A nanobody against an eL8/eL30/eS12/Gadd45 domain-containing protein from Gemmatimonadota

The surface this nanobody covers combines two helices, the neighbouring strands, several loops and parts of both chain ends, with acidic side chains scattered among hydrophobic ones. The target is annotated as a ribosomal protein, and the sequence here may be just one domain of it. All structures and outcomes below come from computation, not experiment.

Target: MIGMDAAQQRKLVGLIGLGVRGRGAIIGVQQVREAARRGKLHLAIAAPDASSNSLEKVLPLLHARGITVVAGPSAVELGSAAGREATAVIGIVDKGLAKGIRALSLGPMPDTRRDGEELG

Starting nanobody: QVQLVESGGGVVQAGGSLRLSCAASGSGVTLLEMAWYRQAPGNVRRLVAAIWLRANFTNYEDSVRGRFTISRDNAENTVSLQMNSLKPEDTAIYYCNVKYQRYGSTSTEQSWGQGTQVTVSS

Backbone model:
Amino acid sequence: MIGMDAAQQRKLVGLIGLGVRGRGAIIGVQQVREAARRGKLHLAIAAPDASSNSLEKVLPLLHARGITVVAGPSAVELGSAAGREATAVIGIVDKGLAKGIRALSLGPMPDTRRDGEELG
Amino acid sequence: QVQLVESGGGVVQAGGSLRLSCAASGSGVTLLEMAWYRQAPGNVRRLVAAIWLRANFTNYEDSVRGRFTISRDNAENTVSLQMNSLKPEDTAIYYCNVKYQRYGSTSTEQSWGQGTQVTVSS
Repeated sequence: MIGMDAAQQRKLVGLIGLGVRGRGAIIGVQQVREAARRGKLHLAIAAPDASSNSLEKVLPLLHARGITVVAGPSAVELGSAAGREATAVIGIVDKGLAKGIRALSLGPMPDTRRDGEELG
Repeated sequence: QVQLVESGGGVVQAGGSLRLSCAASGSGVTLLEMAWYRQAPGNVRRLVAAIWLRANFTNYEDSVRGRFTISRDNAENTVSLQMNSLKPEDTAIYYCNVKYQRYGSTSTEQSWGQGTQVTVSS
């Protein structure tokens, strides 16, 4: 799983919204598990604050299938990105969208300093 | 805000081992995920390993799978990265990262450590 700064998080939220509107994203634990079993997922985004029960139902299955899991924003924020209530996981079925999201996950953190605005 | 203290870096011969440690401290927060990233000269900072604190789940970059192990100390906010079979390409500054929420918030925040140098000589 890969961390993101605030700008990357905003881009992720935008890409998820596009995915939902374009039918390139699947929402929720049960739907994501089903899509993973059918070999339809290219990537998943999971909320780190989701319940242990939800995470344990989905993360081991995704790992076993070789599906990349991106650590997303909170469950409330992830749900909002999809136009929904709090959501533990979103699955990406569109290859192009998955590639765009992976690029954010590998995105630039160009130096050894912390971001100035993120220092405490 | 959460503060991170990293330790354990150094210089080691190829094939050797190192253990990194990262302790998180802060009040009024729930810790969600702790991770190690690394940045080699001229490259971007990339994930090495992560542990999800609300689930029993760990994840690794492909190049370190089977050689590195991330673990959490029982009942503590400290994670370690055991690095075995080290290679010169593992040379980098290693950074600890934590994702957390303040009590009452629905937003996720993060903090970074200052980094610790790992150098693997051939």

Numbering runs straight along each chain, without an antibody scheme. At the start, the binder's CDR2 covers target Leu55, Leu59 and His63, its CDR1 meets target Pro48 and Asp49, and its CDR3 reaches target Met4, Asp49 and Ser74. Mutations are always in the binder, and each trial is compared with the parent, meaning the best design so far.

Trial 1. Changing arginine 54 to glycine, threonine 106 to tryptophan and serine 107 to tyrosine puts the design far behind in the prediction. In the parent, Arg54 in CDR2 hydrogen-bonds to the backbone of target Asp49, while in CDR3 Thr106 rests against target Val76 and Ser107 grazes target Glu77. The variant cannot be placed reliably, so lost arginine contacts and aromatic crowding are only possible causes.

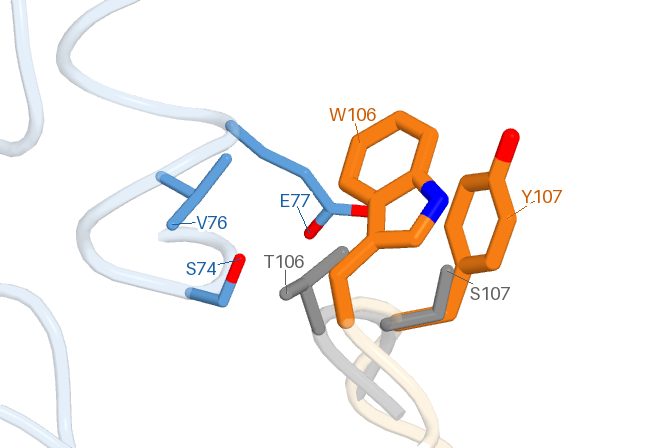
Binder Trp106 and Tyr107, overlaid on the parent's pose near target Ser74, Val76 and Glu77, with old side chains gray, new ones orange and target residues blue. Here and below, any dashes link polar atoms that lie close in one sampled model; a bond that most other predictions lack is treated as absent in the text.

Trial 2. With phenylalanine 57 to isoleucine, glutamine 101 to tyrosine and threonine 108 to histidine, predicted affinity falls sharply. The parent's Phe57 in CDR2 covers target Leu59 and His63; in CDR3, Gln101 hydrogen-bonds to target Asp49 and Thr108 skims target Pro73, Ser74 and Glu77. No dependable pose emerges to show which change matters.

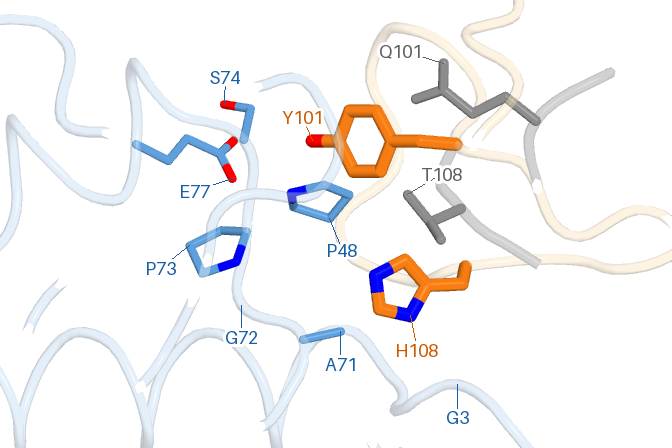
Binder His108 and Tyr101 near target Pro48, Pro73, Ser74 and Glu77.

Trial 3. A CDR2 carrying tryptophan 52 to isoleucine, arginine 54 to leucine and phenylalanine 57 to arginine is predicted to bind much worse. The parent's Trp52 spans target Ala46, Pro48, Leu55, Leu59 and Ala71. Removing both aromatic rings plausibly leaves this hydrophobic patch poorly covered, although the variant's placement is too uncertain to tell.

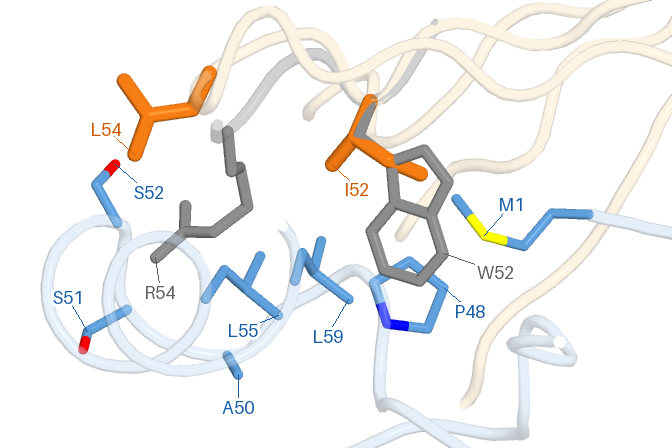
Binder Ile52 and Leu54, overlaid on the parent's pose near target Pro48, Ser52, Leu55 and Leu59.

Trial 4. Asparagine 56 to aspartate and threonine 106 to proline leave predicted affinity about level. Binder position 56 gives up a faint contact with target Glu56, while Pro106 keeps the backbone hydrogen bond to target Ser74 but leaves target Val76. The pose shifts, bringing framework Val44 to target Leu106 and framework Arg45 to the backbone of target Pro108, which may offset the losses. The parent stays.

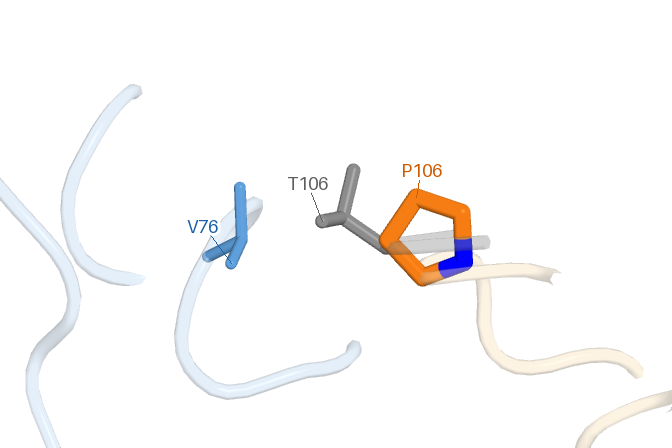
Binder threonine 106 to proline beside target Val76.

Trial 5. Lysine 99 to isoleucine and glutamine 110 to serine, both in CDR3, come out far ahead in the prediction. Binder Lys99 lay against target Ala71, whereas Ile99 meets target Pro48, a nonpolar ring that should suit it. Ser110 loses glutamine's hydrogen bond to the backbone of target Met4. Elsewhere, binder Phe57 gains target Pro60, binder Asn59 and Arg65 engage target His63, and binder Arg54 loses its backbone bond to target Ser52. Isoleucine looks the likelier contributor, but is not tested alone. This becomes the parent.

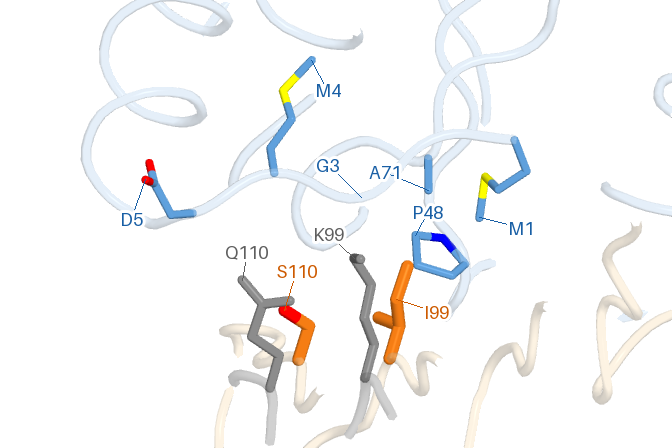
Binder Ile99 and Ser110 near target Met4, Pro48 and Ala71.

Trial 6. Predicted affinity drops steeply with leucine 32 to tyrosine, alanine 55 to tryptophan and serine 110 to threonine. The parent's Leu32 in CDR1 sits against target Pro48 and Asp49, its Ala55 in CDR2 against target Leu55, and its Ser110 just reaches target Met4. The larger rings may not fit, but there is no trustworthy pose to check.

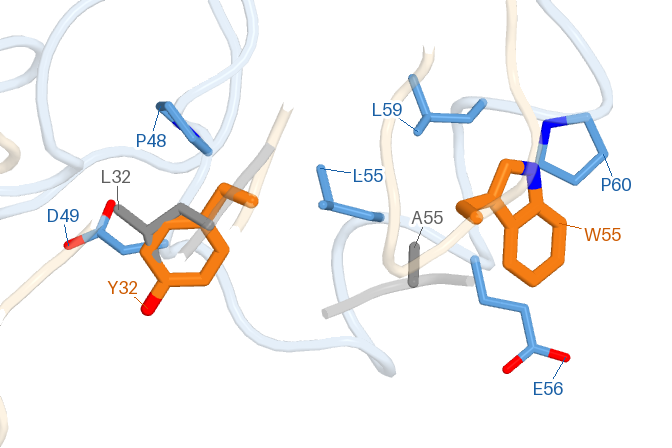
Binder Trp55 and Tyr32 near target Pro48, Asp49, Leu55 and Leu59.

Trial 7. The combination of phenylalanine 57 to glutamine, serine 107 to leucine and threonine 108 to isoleucine is predicted to bind far worse. Binder Gln57 keeps target Leu59 and Pro60 but loses His63, and binder Leu107 finds no lasting partner. Ile108 extends from target Ser74 to Pro48 and Pro73. That extra coverage apparently cannot make up for the losses, which include binder Arg65's bond to target His63 and binder Thr106's contact with target Val76.

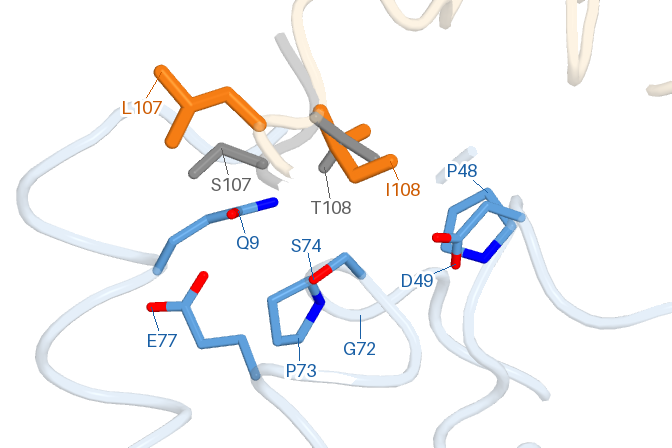
Binder Ile108 and Leu107 near target Pro48, Pro73, Ser74 and Glu77.

Trial 8. With glutamate 33 to isoleucine, serine 107 to threonine and serine 110 back to glutamine, predicted affinity rises. In CDR1, Glu33 had no steady partner, whereas Ile33 nestles against target Ile2 and Pro48, a sensible hydrophobic match. Binder Thr107 makes fuller contact with target Glu77, and Gln110 restores the bond to the backbone of target Met4. Binder Arg54 regains target Ser52, though binder Asn59 and Arg65 release target His63. Any of the mutations could contribute, and all pass into the new parent.

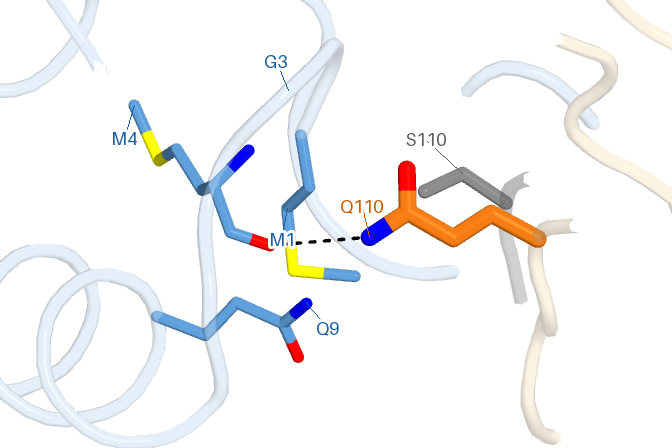
Binder serine 110 to glutamine near target Gly3 and Met4.

Trial 9. Phenylalanine 57 to asparagine with isoleucine 99 to leucine comes out behind in the prediction. Binder Asn57 keeps target Leu59 and hydrogen-bonds to His63, but loses Pro60. Binder Leu99 keeps target Pro48 but loses Ile2, which Ile99 touches in this parent. The new polar bond seems a poor trade for hydrophobic contact.

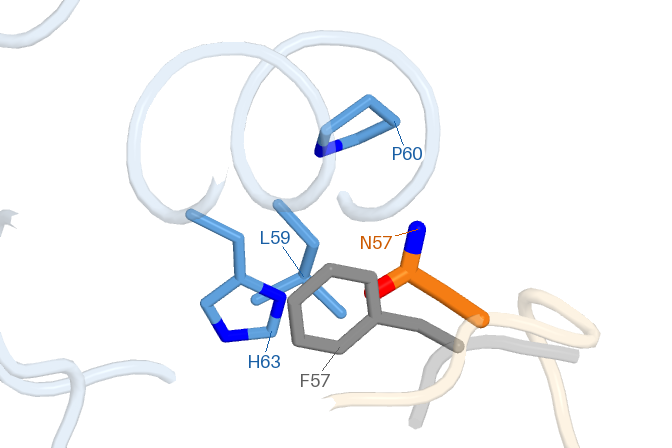
Binder phenylalanine 57 to asparagine beside target Leu59, Pro60 and His63.

Trial 10. Pairing isoleucine 99 to leucine with threonine 107 to aspartate lowers predicted affinity. Binder Leu99 again misses target Ile2, suggesting that branching matters here. Asp107 puts a negative charge beside target Glu77, where repulsion is likely, and framework Arg45 loses target Met109.

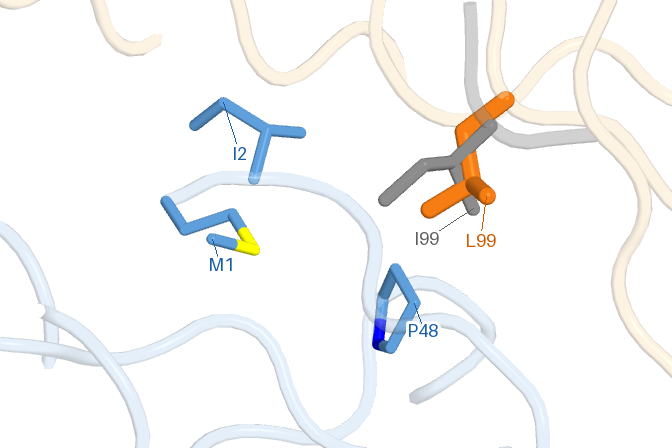
Binder isoleucine 99 to leucine near target Met1, Ile2 and Pro48.

Trial 11. After leucine 32 to serine and isoleucine 99 to arginine, the design is predicted to bind much worse. Binder Ser32 keeps target Pro48 but loses Asp49, and binder Arg99 leaves target Ile2 and Pro48 for Met1. A long, charged side chain probably suits that nonpolar spot poorly. The pose shifts, and contacts with target Ser74, Glu77 and Met109 are lost.

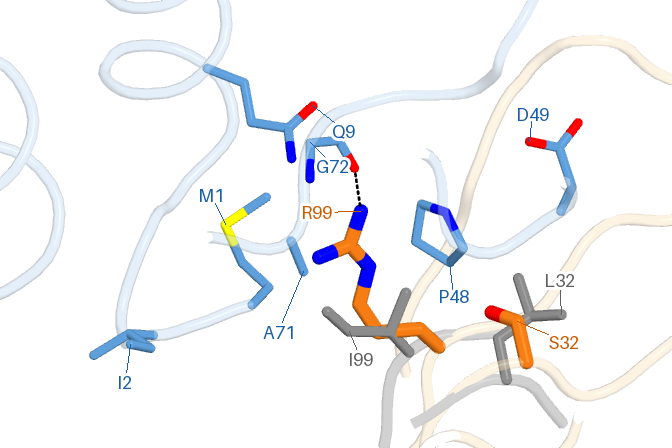
Binder Arg99 and Ser32 near target Met1, Ile2, Pro48 and Asp49.

Trial 12. Arginine 54 to lysine, alanine 55 to proline and threonine 108 to leucine finish behind in the prediction. Binder Lys54 keeps the charge but loses the hydrogen bonds to target Asp49 and Ser52, so charge alone seems insufficient. Pro55 adds target Glu56, and Leu108 adds target Pro48, Asp49 and Pro73. However, binder Trp52, Ile99 and Thr107 lose target Val69, Pro48 and Glu77 respectively.

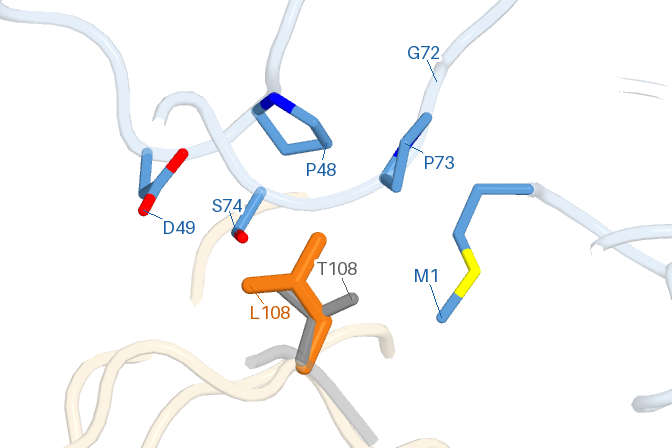
Binder threonine 108 to leucine near target Pro48, Asp49, Pro73 and Ser74.

Trial 13. Isoleucine 33 to alanine plus alanine 55 to aspartate brings a large fall in predicted affinity. The complex is too uncertain to read. Presumably binder Ala33 is too short to cover target Ile2 and Pro48, and binder Asp55 is ill suited to hydrophobic target Leu55 and nearby acidic Glu56.

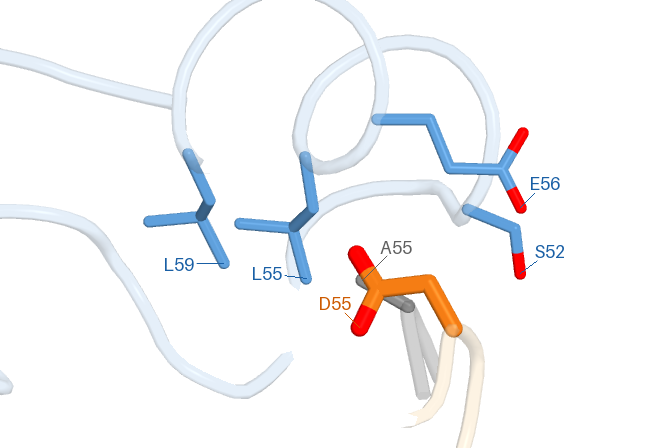
Binder Asp55, overlaid on the parent's pose near target Ser52, Leu55, Glu56 and Leu59.

Trial 14. With threonine 108 to glutamate and glutamine 110 to asparagine, the prediction puts the variant far behind. Binder Glu108 gains target Pro48, Pro73 and a hydrogen bond to the backbone of target Ser74, but approaches the like charge of target Asp49. The shorter Asn110 touches target Gly3 instead of bonding to Met4. The pose moves, and binder Ile99 and Thr107 lose target Pro48 and Glu77.

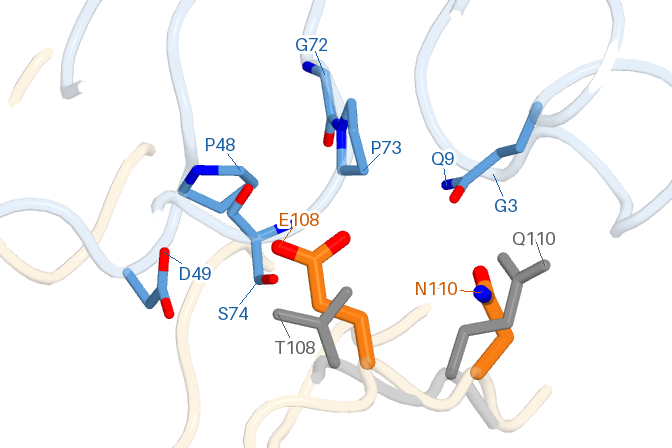
Binder Glu108 and Asn110 near target Gly3, Pro48, Asp49 and Ser74.

Trial 15. Arginine 54 to serine together with phenylalanine 57 to glutamate is predicted to bind far worse. No reliable pose results. Serine probably cannot match arginine's reach to target Asp49, and glutamate would replace the ring covering target Leu59, Pro60 and His63 with a charge.

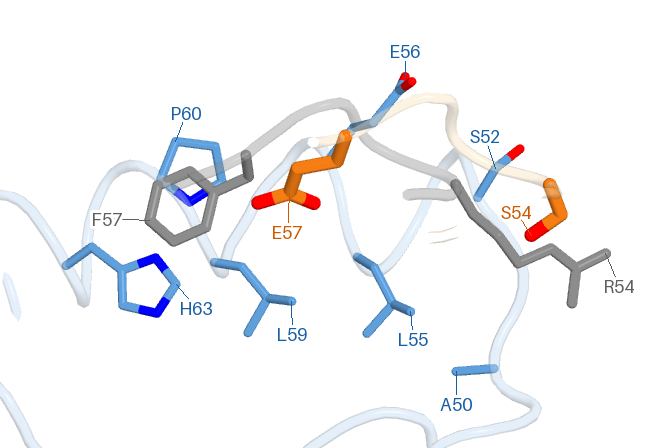
Binder Ser54 and Glu57 near target Ser52, Leu59, Pro60 and His63.

The best design is the one from trial 8, which differs from the start by glutamate 33 to isoleucine, lysine 99 to isoleucine and serine 107 to threonine. It has a confidently modelled interface and is predicted to bind far better than the start.

Final nanobody: QVQLVESGGGVVQAGGSLRLSCAASGSGVTLLIMAWYRQAPGNVRRLVAAIWLRANFTNYEDSVRGRFTISRDNAENTVSLQMNSLKPEDTAIYYCNVIYQRYGSTTTEQSWGQGTQVTVSS

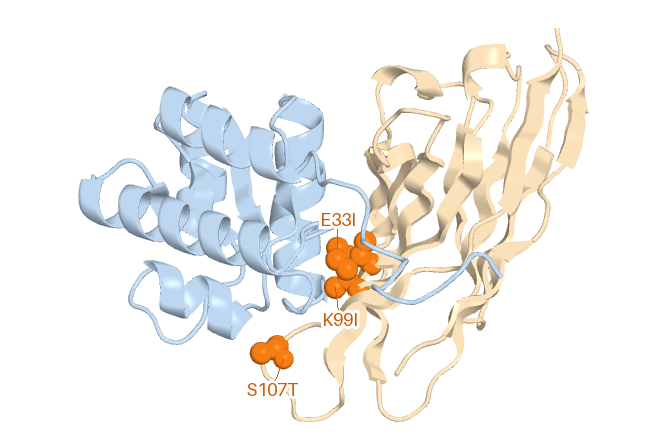
The whole final complex, with the target pale blue, the binder pale orange and side chains that differ from the start as orange spheres.

So what does this target want? With the caveat that no mutation is tested alone, the predictions favor hydrophobic cover for target Ile2 and Pro48, supplied by binder Ile33 and Ile99, with Leu32 alongside. They favor aromatic Trp52 and Phe57 over the target helix bearing Leu55 and Leu59, and a small Ala55 beside it. Binder Arg54 and Gln101 provide hydrogen bonds at target Asp49, Gln110 bonds to the backbone of target Met4, and compact threonines at binder 106 to 108 suit the stretch from target Ser74 to Glu77.

The predictions argue against acidic side chains near target Asp49 or Glu77, charge at binder 99, and giving up binder Arg54 or Phe57. Larger residues at binder 108 also deserve caution, since those that gain contacts there come with losses elsewhere.